A nanobody against a Streptomyces helix-turn-helix domain

The target is a helix-turn-helix domain protein from Streptomyces, and the sequence used here may be just one domain of it.

Target sequence: MRRTTALVAEAASGAGSRCPLMSARELADFLGVPLNTVYIWNHRHQGPRAHKVGRYLRYRWPEVEAWLEARAVDRVA

Its binding site is largely helical, and the binder modelled against it is a 115-residue nanobody.

Starting binder sequence: QLQLVESGGGLVQAGGSMRLSCAASRNSPLLYVGWHRQAPGKQRELVAKIIGDRISYADSVKGRFTISRDNTKNTVYLQMNSLKVEDTAVYYCAAIEFGTLPSYWGQGTQVTVSS

Folding the sequences together gives this model.
Amino acid sequence: MRRTTALVAEAASGAGSRCPLMSARELADFLGVPLNTVYIWNHRHQGPRAHKVGRYLRYRWPEVEAWLEARAVDRVA
Amino acid sequence: QLQLVESGGGLVQAGGSMRLSCAASRNSPLLYVGWHRQAPGKQRELVAKIIGDRISYADSVKGRFTISRDNTKNTVYLQMNSLKVEDTAVYYCAAIEFGTLPSYWGQGTQVTVSS
Repeated sequence: MRRTTALVAEAASGAGSRCPLMSARELADFLGVPLNTVYIWNHRHQGPRAHKVGRYLRYRWPEVEAWLEARAVDRVA
Repeated sequence: QLQLVESGGGLVQAGGSMRLSCAASRNSPLLYVGWHRQAPGKQRELVAKIIGDRISYADSVKGRFTISRDNTKNTVYLQMNSLKVEDTAVYYCAAIEFGTLPSYWGQGTQVTVSS
């Protein structure tokens, strides 16, 4: 078994080293999309699953990753 | 549009090693890069992925396969060690660009592991 940082980071950093909750702005910055796109996705029930915490939208890192993976699988060039 | 070209596949004996390459046709920052595989009669499955700077692997390949990228060559690699007959498949490279998040797939490269 490899004991590289990459393998440890794969298991641990999905839960630990990144904030498990992202704001809509943080998600937009991460994906390279305009903030308004994230709001449109939420309004249309598209994009990664959003969680309302008070008035604010929050995104969980594992759900964002799953959404990206599904997007890659669903689209063939 | 972005094109992905896999190379490095072929025939290898069980226990052997092989490195696959996925070259991108232009300099584009990629949010997602991943290796998928499809064995005959089976559904395509994720093998390894990089999202941003985070790496993860399917359980079946952990400890044996290593994904990496060289941004100066616009190339993603899959180092496959301790190969098993069940690793026999067509291996596909996939990517998503930042921004509008378009996704792309390569044509695939055959990996055949003989006993």

Residues are numbered sequentially along each chain, without an antibody numbering scheme. The site combines nonpolar target residues, including F30, L31, W41, L68 and A72, with the acidic E65 and E69 and the basic R71 and R75. The starting binder meets it with all three CDR loops and part of its framework.

Every structure and binding outcome described here is computed rather than measured. Each variant is compared with the template, the best design up to that point, and its mutations are carried forward only if it is predicted to bind better.

1. S103D, in the binder's CDR3, is predicted to disfavor binding. The serine only grazes target R71, A72 and R75. An aspartate might seem a natural partner for these arginines, but the variant cannot be placed on the target with confidence. One possibility is that the spot is too confined for a larger, strongly hydrated group.

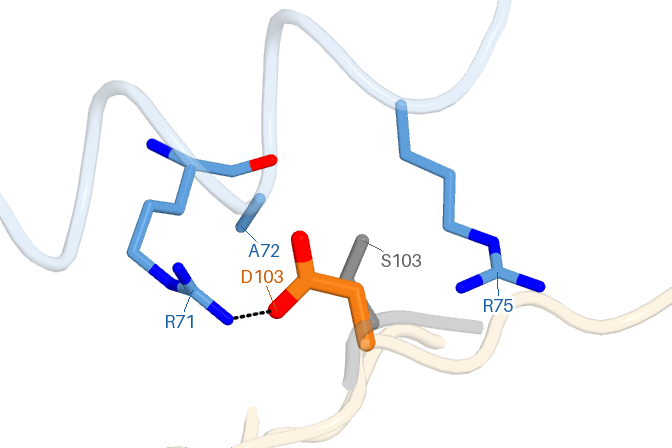
S103D beside target R71, A72 and R75, with the old side chain in gray, the new one in orange and target residues in blue. Each close-up shows one of several predicted models, with close polar atoms joined by dashes; some don't hold up in repeat predictions, and the text doesn't count them.

2. For D53W, in CDR2, the prediction is weaker binding. The aspartate has no steady contact with the target, and the tryptophan variant yields no reliable pose, so contacts do not explain the loss. Exchanging a small, turn-friendly residue for a bulky ring may disturb the loop.

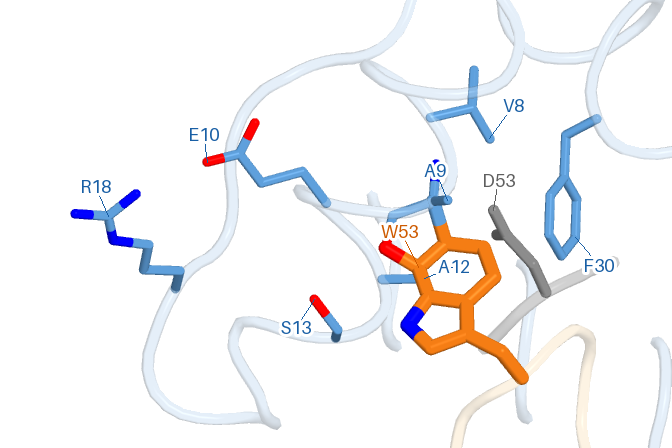
D53W with target residues including E10, R18 and F30.

3. When introduced together into CDR2, I51H and S56K are predicted to impair binding severely. Binder I51 rests against target F30 and E65, whereas S56 makes no lasting contact. The variant's binding mode is uncertain. A polar imidazole would plausibly suit F30 less well than an aliphatic chain, although the added lysine may share the blame.

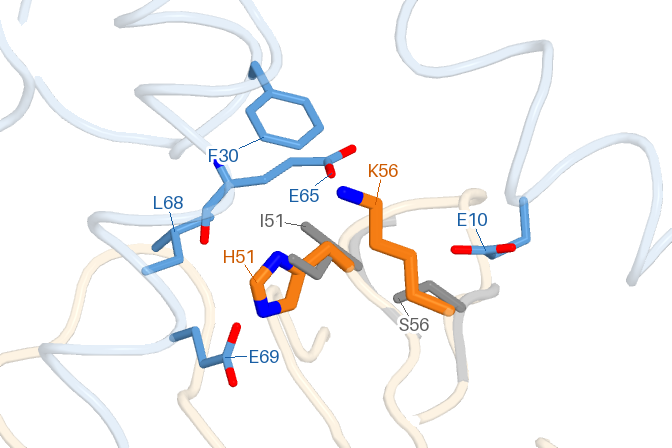
I51H and S56K laid onto the earlier design's pose, with target E10, F30, E65, L68 and E69.

4. Between the template and the F98M/Y104M variant, neither is predicted to be the better binder. In CDR3, F98 lies against target F30 and L31, while M98 meets G32 in a shifted pose. Binder position 104 has no steady contact either way. The binder's T100 loses its backbone hydrogen bond to target R71, and its L101 leaves target L31 and W67, but its S103 now packs against target A72 and hydrogen-bonds to that residue's backbone. Gains and losses appear to cancel, and the template stays.

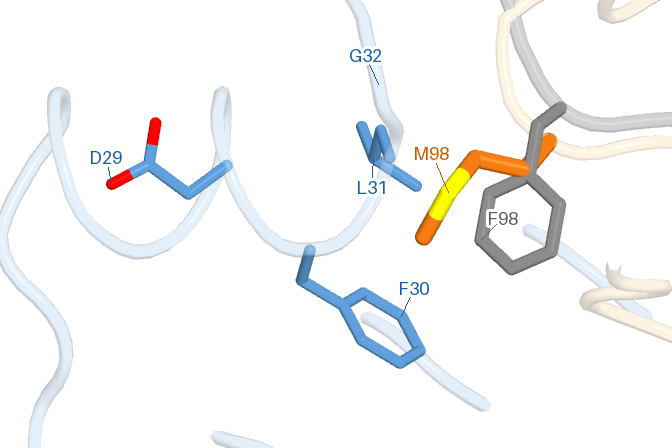
F98M with target D29, F30, L31 and G32.

5. In terms of predicted binding, the I96W variant is greatly impaired. This CDR3 isoleucine sits among target L68, R71 and A72, on one face of a helix. No dependable complex emerges with tryptophan, whose rigid indole is probably too large for so central a position.

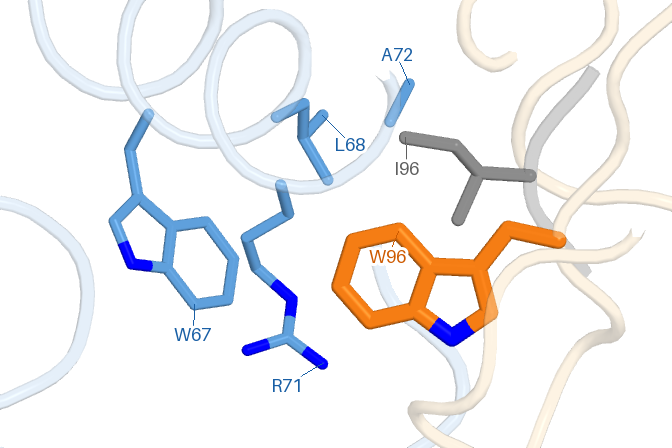
I96W with target W67, L68, R71 and A72.

6. R54N in CDR2, combined with I96L in CDR3, has a neutral influence on predicted binding. Leucine keeps the contacts with target L68, R71 and A72, as befits an aliphatic chain of equal size. Asparagine gives up the arginine's salt bridge to target E65 and most of its contact with W61. New packing may compensate: binder I51, S103 and W105 reach target W61, A72 and V73, respectively, although binder L101 loses target L31.

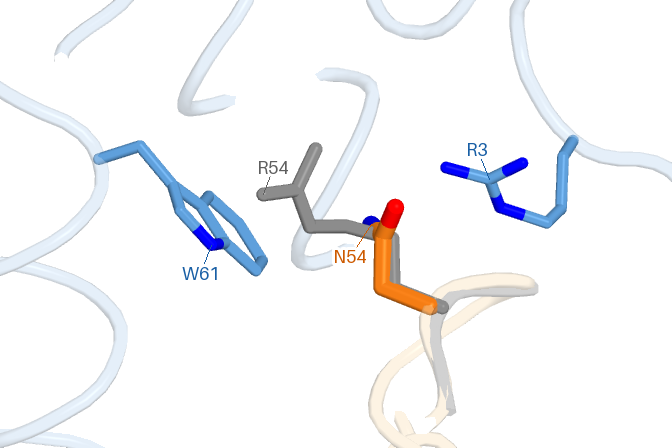
R54N with target R3 and W61, the old binder laid onto the new pose.

7. For Y57R with L101F, the computed verdict is no real difference. Position 57, in CDR2, makes no steady contact before or after. In CDR3, phenylalanine covers the same target L31, W41, W67 and R71 as leucine and adds V33, but the backbone hydrogen bond to R71 disappears. Target L31 also loses its packing with binder L31 and its backbone bond with binder G99. The patch seems to accept a phenyl ring without net benefit.

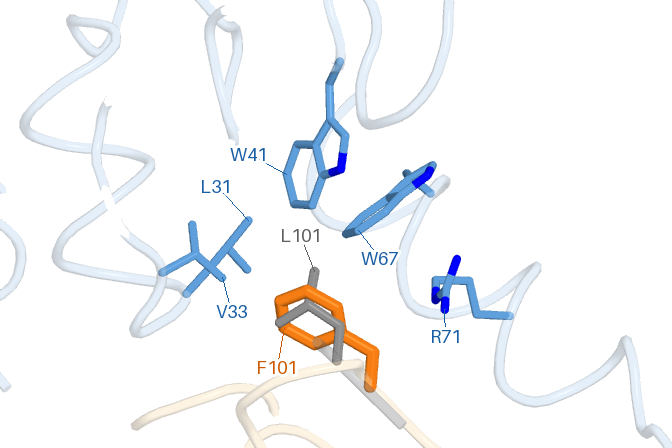
L101F with target L31, V33, W41, W67 and R71.

8. Introduced as a pair, L31W in CDR1 and R54M in CDR2 are expected to weaken binding sharply. Binder L31 nestles against target F30, L31 and L68, while binder R54 lies on target W61 and pairs with E65. The variant has no trustworthy pose. Since variant 6 tolerates losing that salt bridge, crowding by tryptophan is the likelier cause, though neither mutation is tested alone.

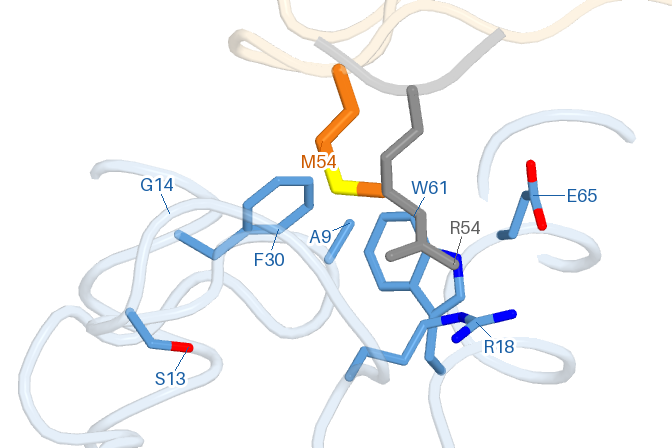
R54M with target residues including F30, W61 and E65.

9. Of the template and the I51W variant, the template is by far the better predicted binder. The CDR2 isoleucine fits against target F30 and E65, and with tryptophan the binder finds no convincing placement. Read alongside variant 3, this suggests that the position needs a compact aliphatic shape, and that hydrophobicity alone is not enough.

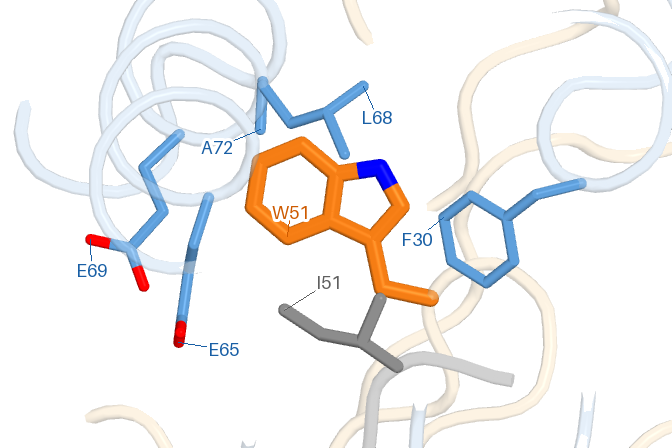
I51W with target F30, E65, L68, E69 and A72.

10. As for the Y32G variant, its modelled binding is badly impaired. The CDR1 tyrosine lies across target E69 and A72. Glycine removes that packing surface and makes the backbone more flexible. Either effect could explain the loss, but the modelled complex is too uncertain to distinguish them.

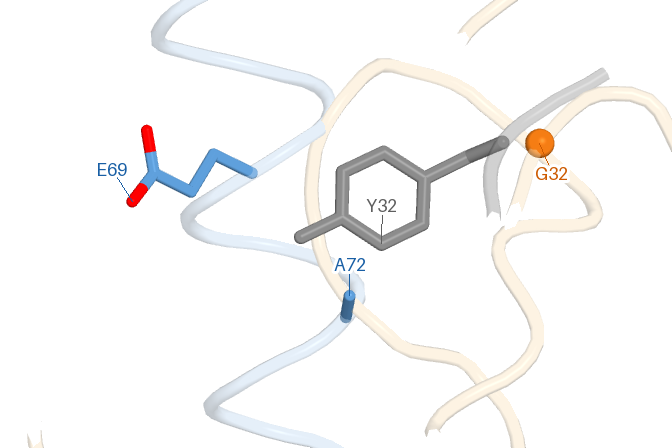
Y32G laid onto the earlier design's pose, with target E69 and A72.

11. D53Y in CDR2, together with L101W in CDR3, is predicted to disfavor binding. Binder D53 has no regular partner, whereas L101 occupies the patch formed by target L31, W41, W67 and R71. The new contacts cannot be assigned reliably. Tryptophan may overfill the patch, but an aromatic residue at binder position 53 is harmful by itself in variant 2, so either mutation could be responsible.

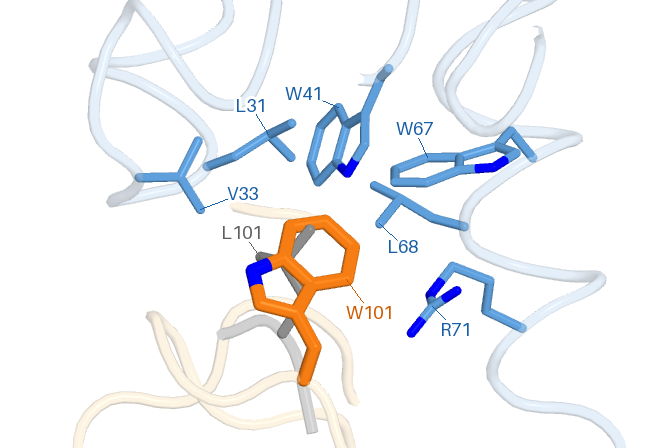
L101W with target L31, V33, W41, W67, L68 and R71.

12. For Y32H, the prediction is much weaker binding. Histidine keeps a ring where the binder's tyrosine covers target E69 and A72, yet no well-defined complex results. As glycine also fares poorly, the helix surface probably requires the broader, less polar ring of tyrosine.

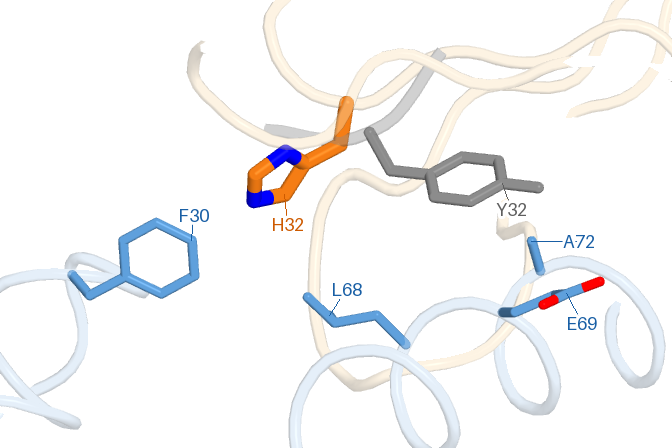
Y32H laid onto the earlier design's pose, with target F30, L68, E69 and A72.

13. When introduced into the binder, L31I in CDR1 and G99T in CDR3 are predicted to improve binding. The pose shifts, and isoleucine retains target L31 and L68 while trading F30 for W41. Threonine loses the glycine's backbone hydrogen bond with target L31 and merely brushes W41. Binder K49 takes over the salt bridge to target E65 from binder R54, and binder I51 gains target W61, while binder Y32 and F98 leave target E69 and L31, respectively. The gain may come from this general reseating, and neither mutation can be credited alone. This variant becomes the template.

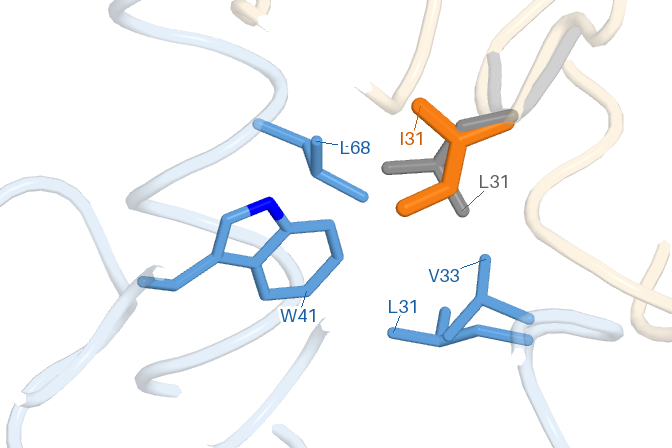
L31I with target L31, V33, W41 and L68, the old binder laid onto the new pose.

14. Of the new template and its F98H variant, the template is the better predicted binder. In the current pose, binder F98 spreads over target V33, P34 and T37, and its backbone hydrogen-bonds to W41. Histidine keeps only V33. Added packing of binder Y32 on target L68 and binder S103 on target A72 apparently cannot make up for the smaller, more polar ring.

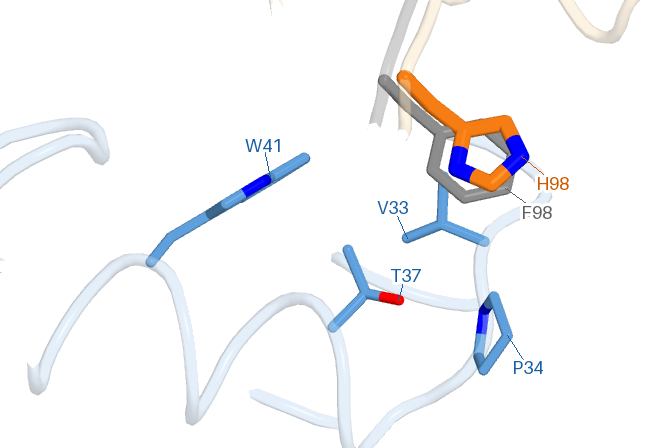
F98H with target V33, P34, T37 and W41.

15. In predicted binding, the Y32V/D53L variant is severely impaired. In the template, binder Y32 touches target A72, and binder D53 now shares a backbone hydrogen bond with target F30. No credible pose is found for the variant. Valine may be too short to stand in for the ring, and leucine may unsettle CDR2. Both readings agree with earlier variants, and the two cannot be separated here.

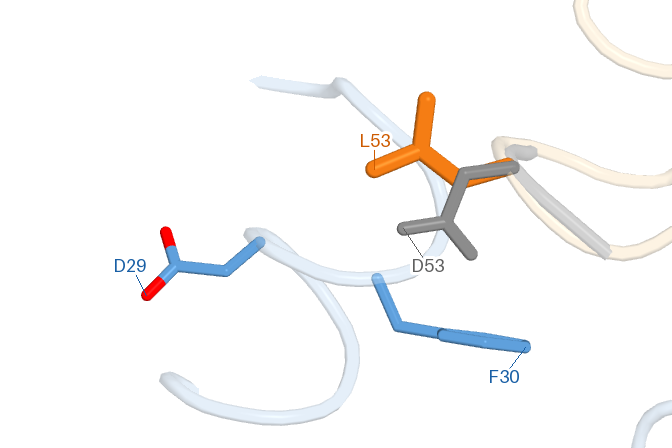
D53L laid onto the earlier design's pose, with target D29 and F30.

16. F98R and P102D, both in CDR3, are together predicted to favor binding. As the pose shifts, residue 98 leaves target V33, P34 and T37 to lie along L31 and G32, hydrogen-bonding to the backbone of D29 and F30. Carbonyls exposed at the end of a helix are plausible partners for arginine. Binder position 102 has no steady contact in either form, but could contribute through loop shape or charge. Binder Y32 regains target E69, binder R54 reclaims target E65 from binder K49, and binder T99 forms a backbone bond with target L31, while binder I31 leaves target W41. Both mutations enter the template.

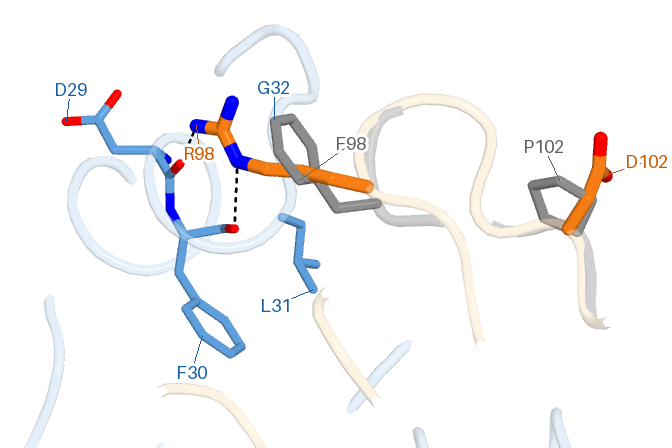
F98R and P102D with target D29, F30, L31 and G32, the old binder laid onto the new pose.

17. For S103I, the computed verdict is far worse binding. Where the CDR3 serine skims target R71, A72 and R75, isoleucine packs against them, and binder R44 and W105 reach target V76. However, binder I96 loses target A72. The contacts do not readily explain so large a drop, though the branched chain may act as a wedge, adding peripheral contact at the expense of the central fit.

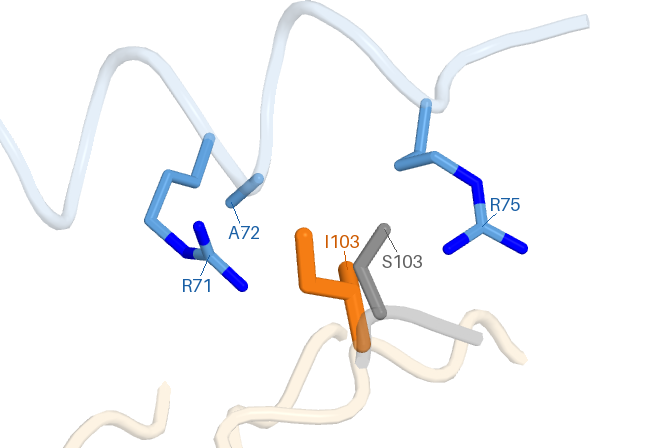
S103I with target R71, A72 and R75.

18. When introduced into CDR2, K49R is predicted to improve binding. The template's lysine scarcely reaches target E69, whereas arginine forms a salt bridge with it. The binder's framework H36 also gains a hydrogen bond to that glutamate. The longer reach and forked head of arginine probably help to organize this polar cluster. The mutation joins the template.

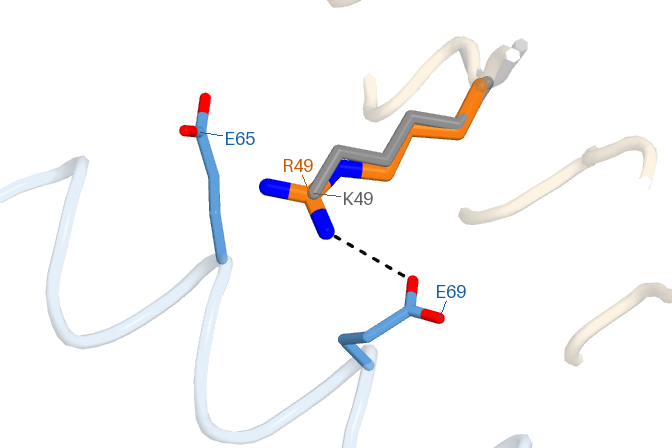
K49R with target E65 and E69.

19. Between the template and the R98E/L101Y variant, the predictions strongly prefer the template. Binder R98 bonds to the backbone of target D29 and F30, and binder L101 fits among target L31, V33, W41 and R71. The variant's pose is unresolved. Glutamate cannot donate those hydrogen bonds and may be repelled by target D29, while tyrosine would bring a hydroxyl into a largely nonpolar patch. Either could account for the loss.

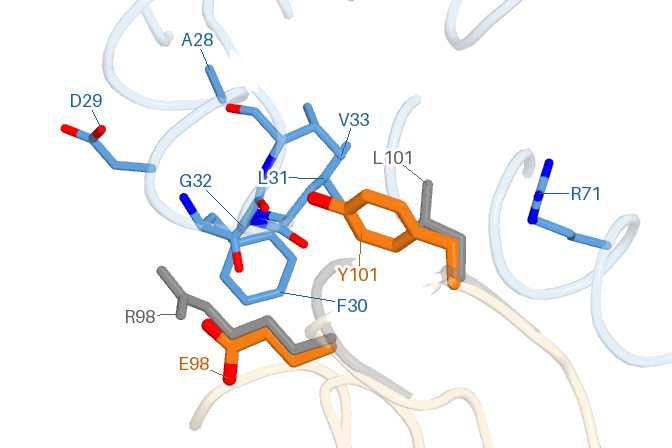
R98E and L101Y laid onto the earlier design's pose, with target residues including D29, F30, L31, V33 and R71.

The best design overall is variant 18, which carries L31I, K49R, F98R, G99T and P102D. It is predicted to bind far better than the starting design, and its interface is modelled with confidence.

Final binder sequence: QLQLVESGGGLVQAGGSMRLSCAASRNSPLIYVGWHRQAPGKQRELVARIIGDRISYADSVKGRFTISRDNTKNTVYLQMNSLKVEDTAVYYCAAIERTTLDSYWGQGTQVTVSS

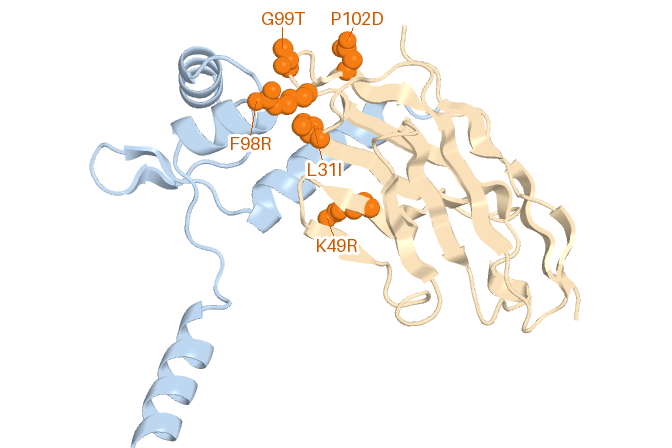
The whole final complex, with the target in pale blue, the binder in pale orange and the side chains that differ from the start as orange spheres.

Against this target, the predictions favor a core of medium-sized aliphatic side chains. Binder I31, I51, I96 and L101 together cover target F30, L31, W41, L68 and A72. Leucine at 96 and phenylalanine at 101 appear tolerable, each in a double mutant. Beside this core, binder Y32 lies on the helix around target E69, and the framework's W105, which is never varied, meets target A72, V73 and R75.

Around the core, the predictions favor arginines with specific partners: binder R49 for target E69, and binder R98, introduced along with D102, for the backbone of target D29 and F30. The salt bridge from binder R54 to target E65 seems more dispensable. The binder's backbone at T99 and L101 adds hydrogen bonds to target L31 and R71, respectively.

On the binder, the predictions argue against tryptophan in the aliphatic core, smaller replacements for Y32, bulky hydrophobic residues at 53, histidine or possibly glutamate at 98, and aspartate or isoleucine in place of the small S103. They favor a close fit and well-matched polar partners over added bulk, even at positions that hardly touch the target.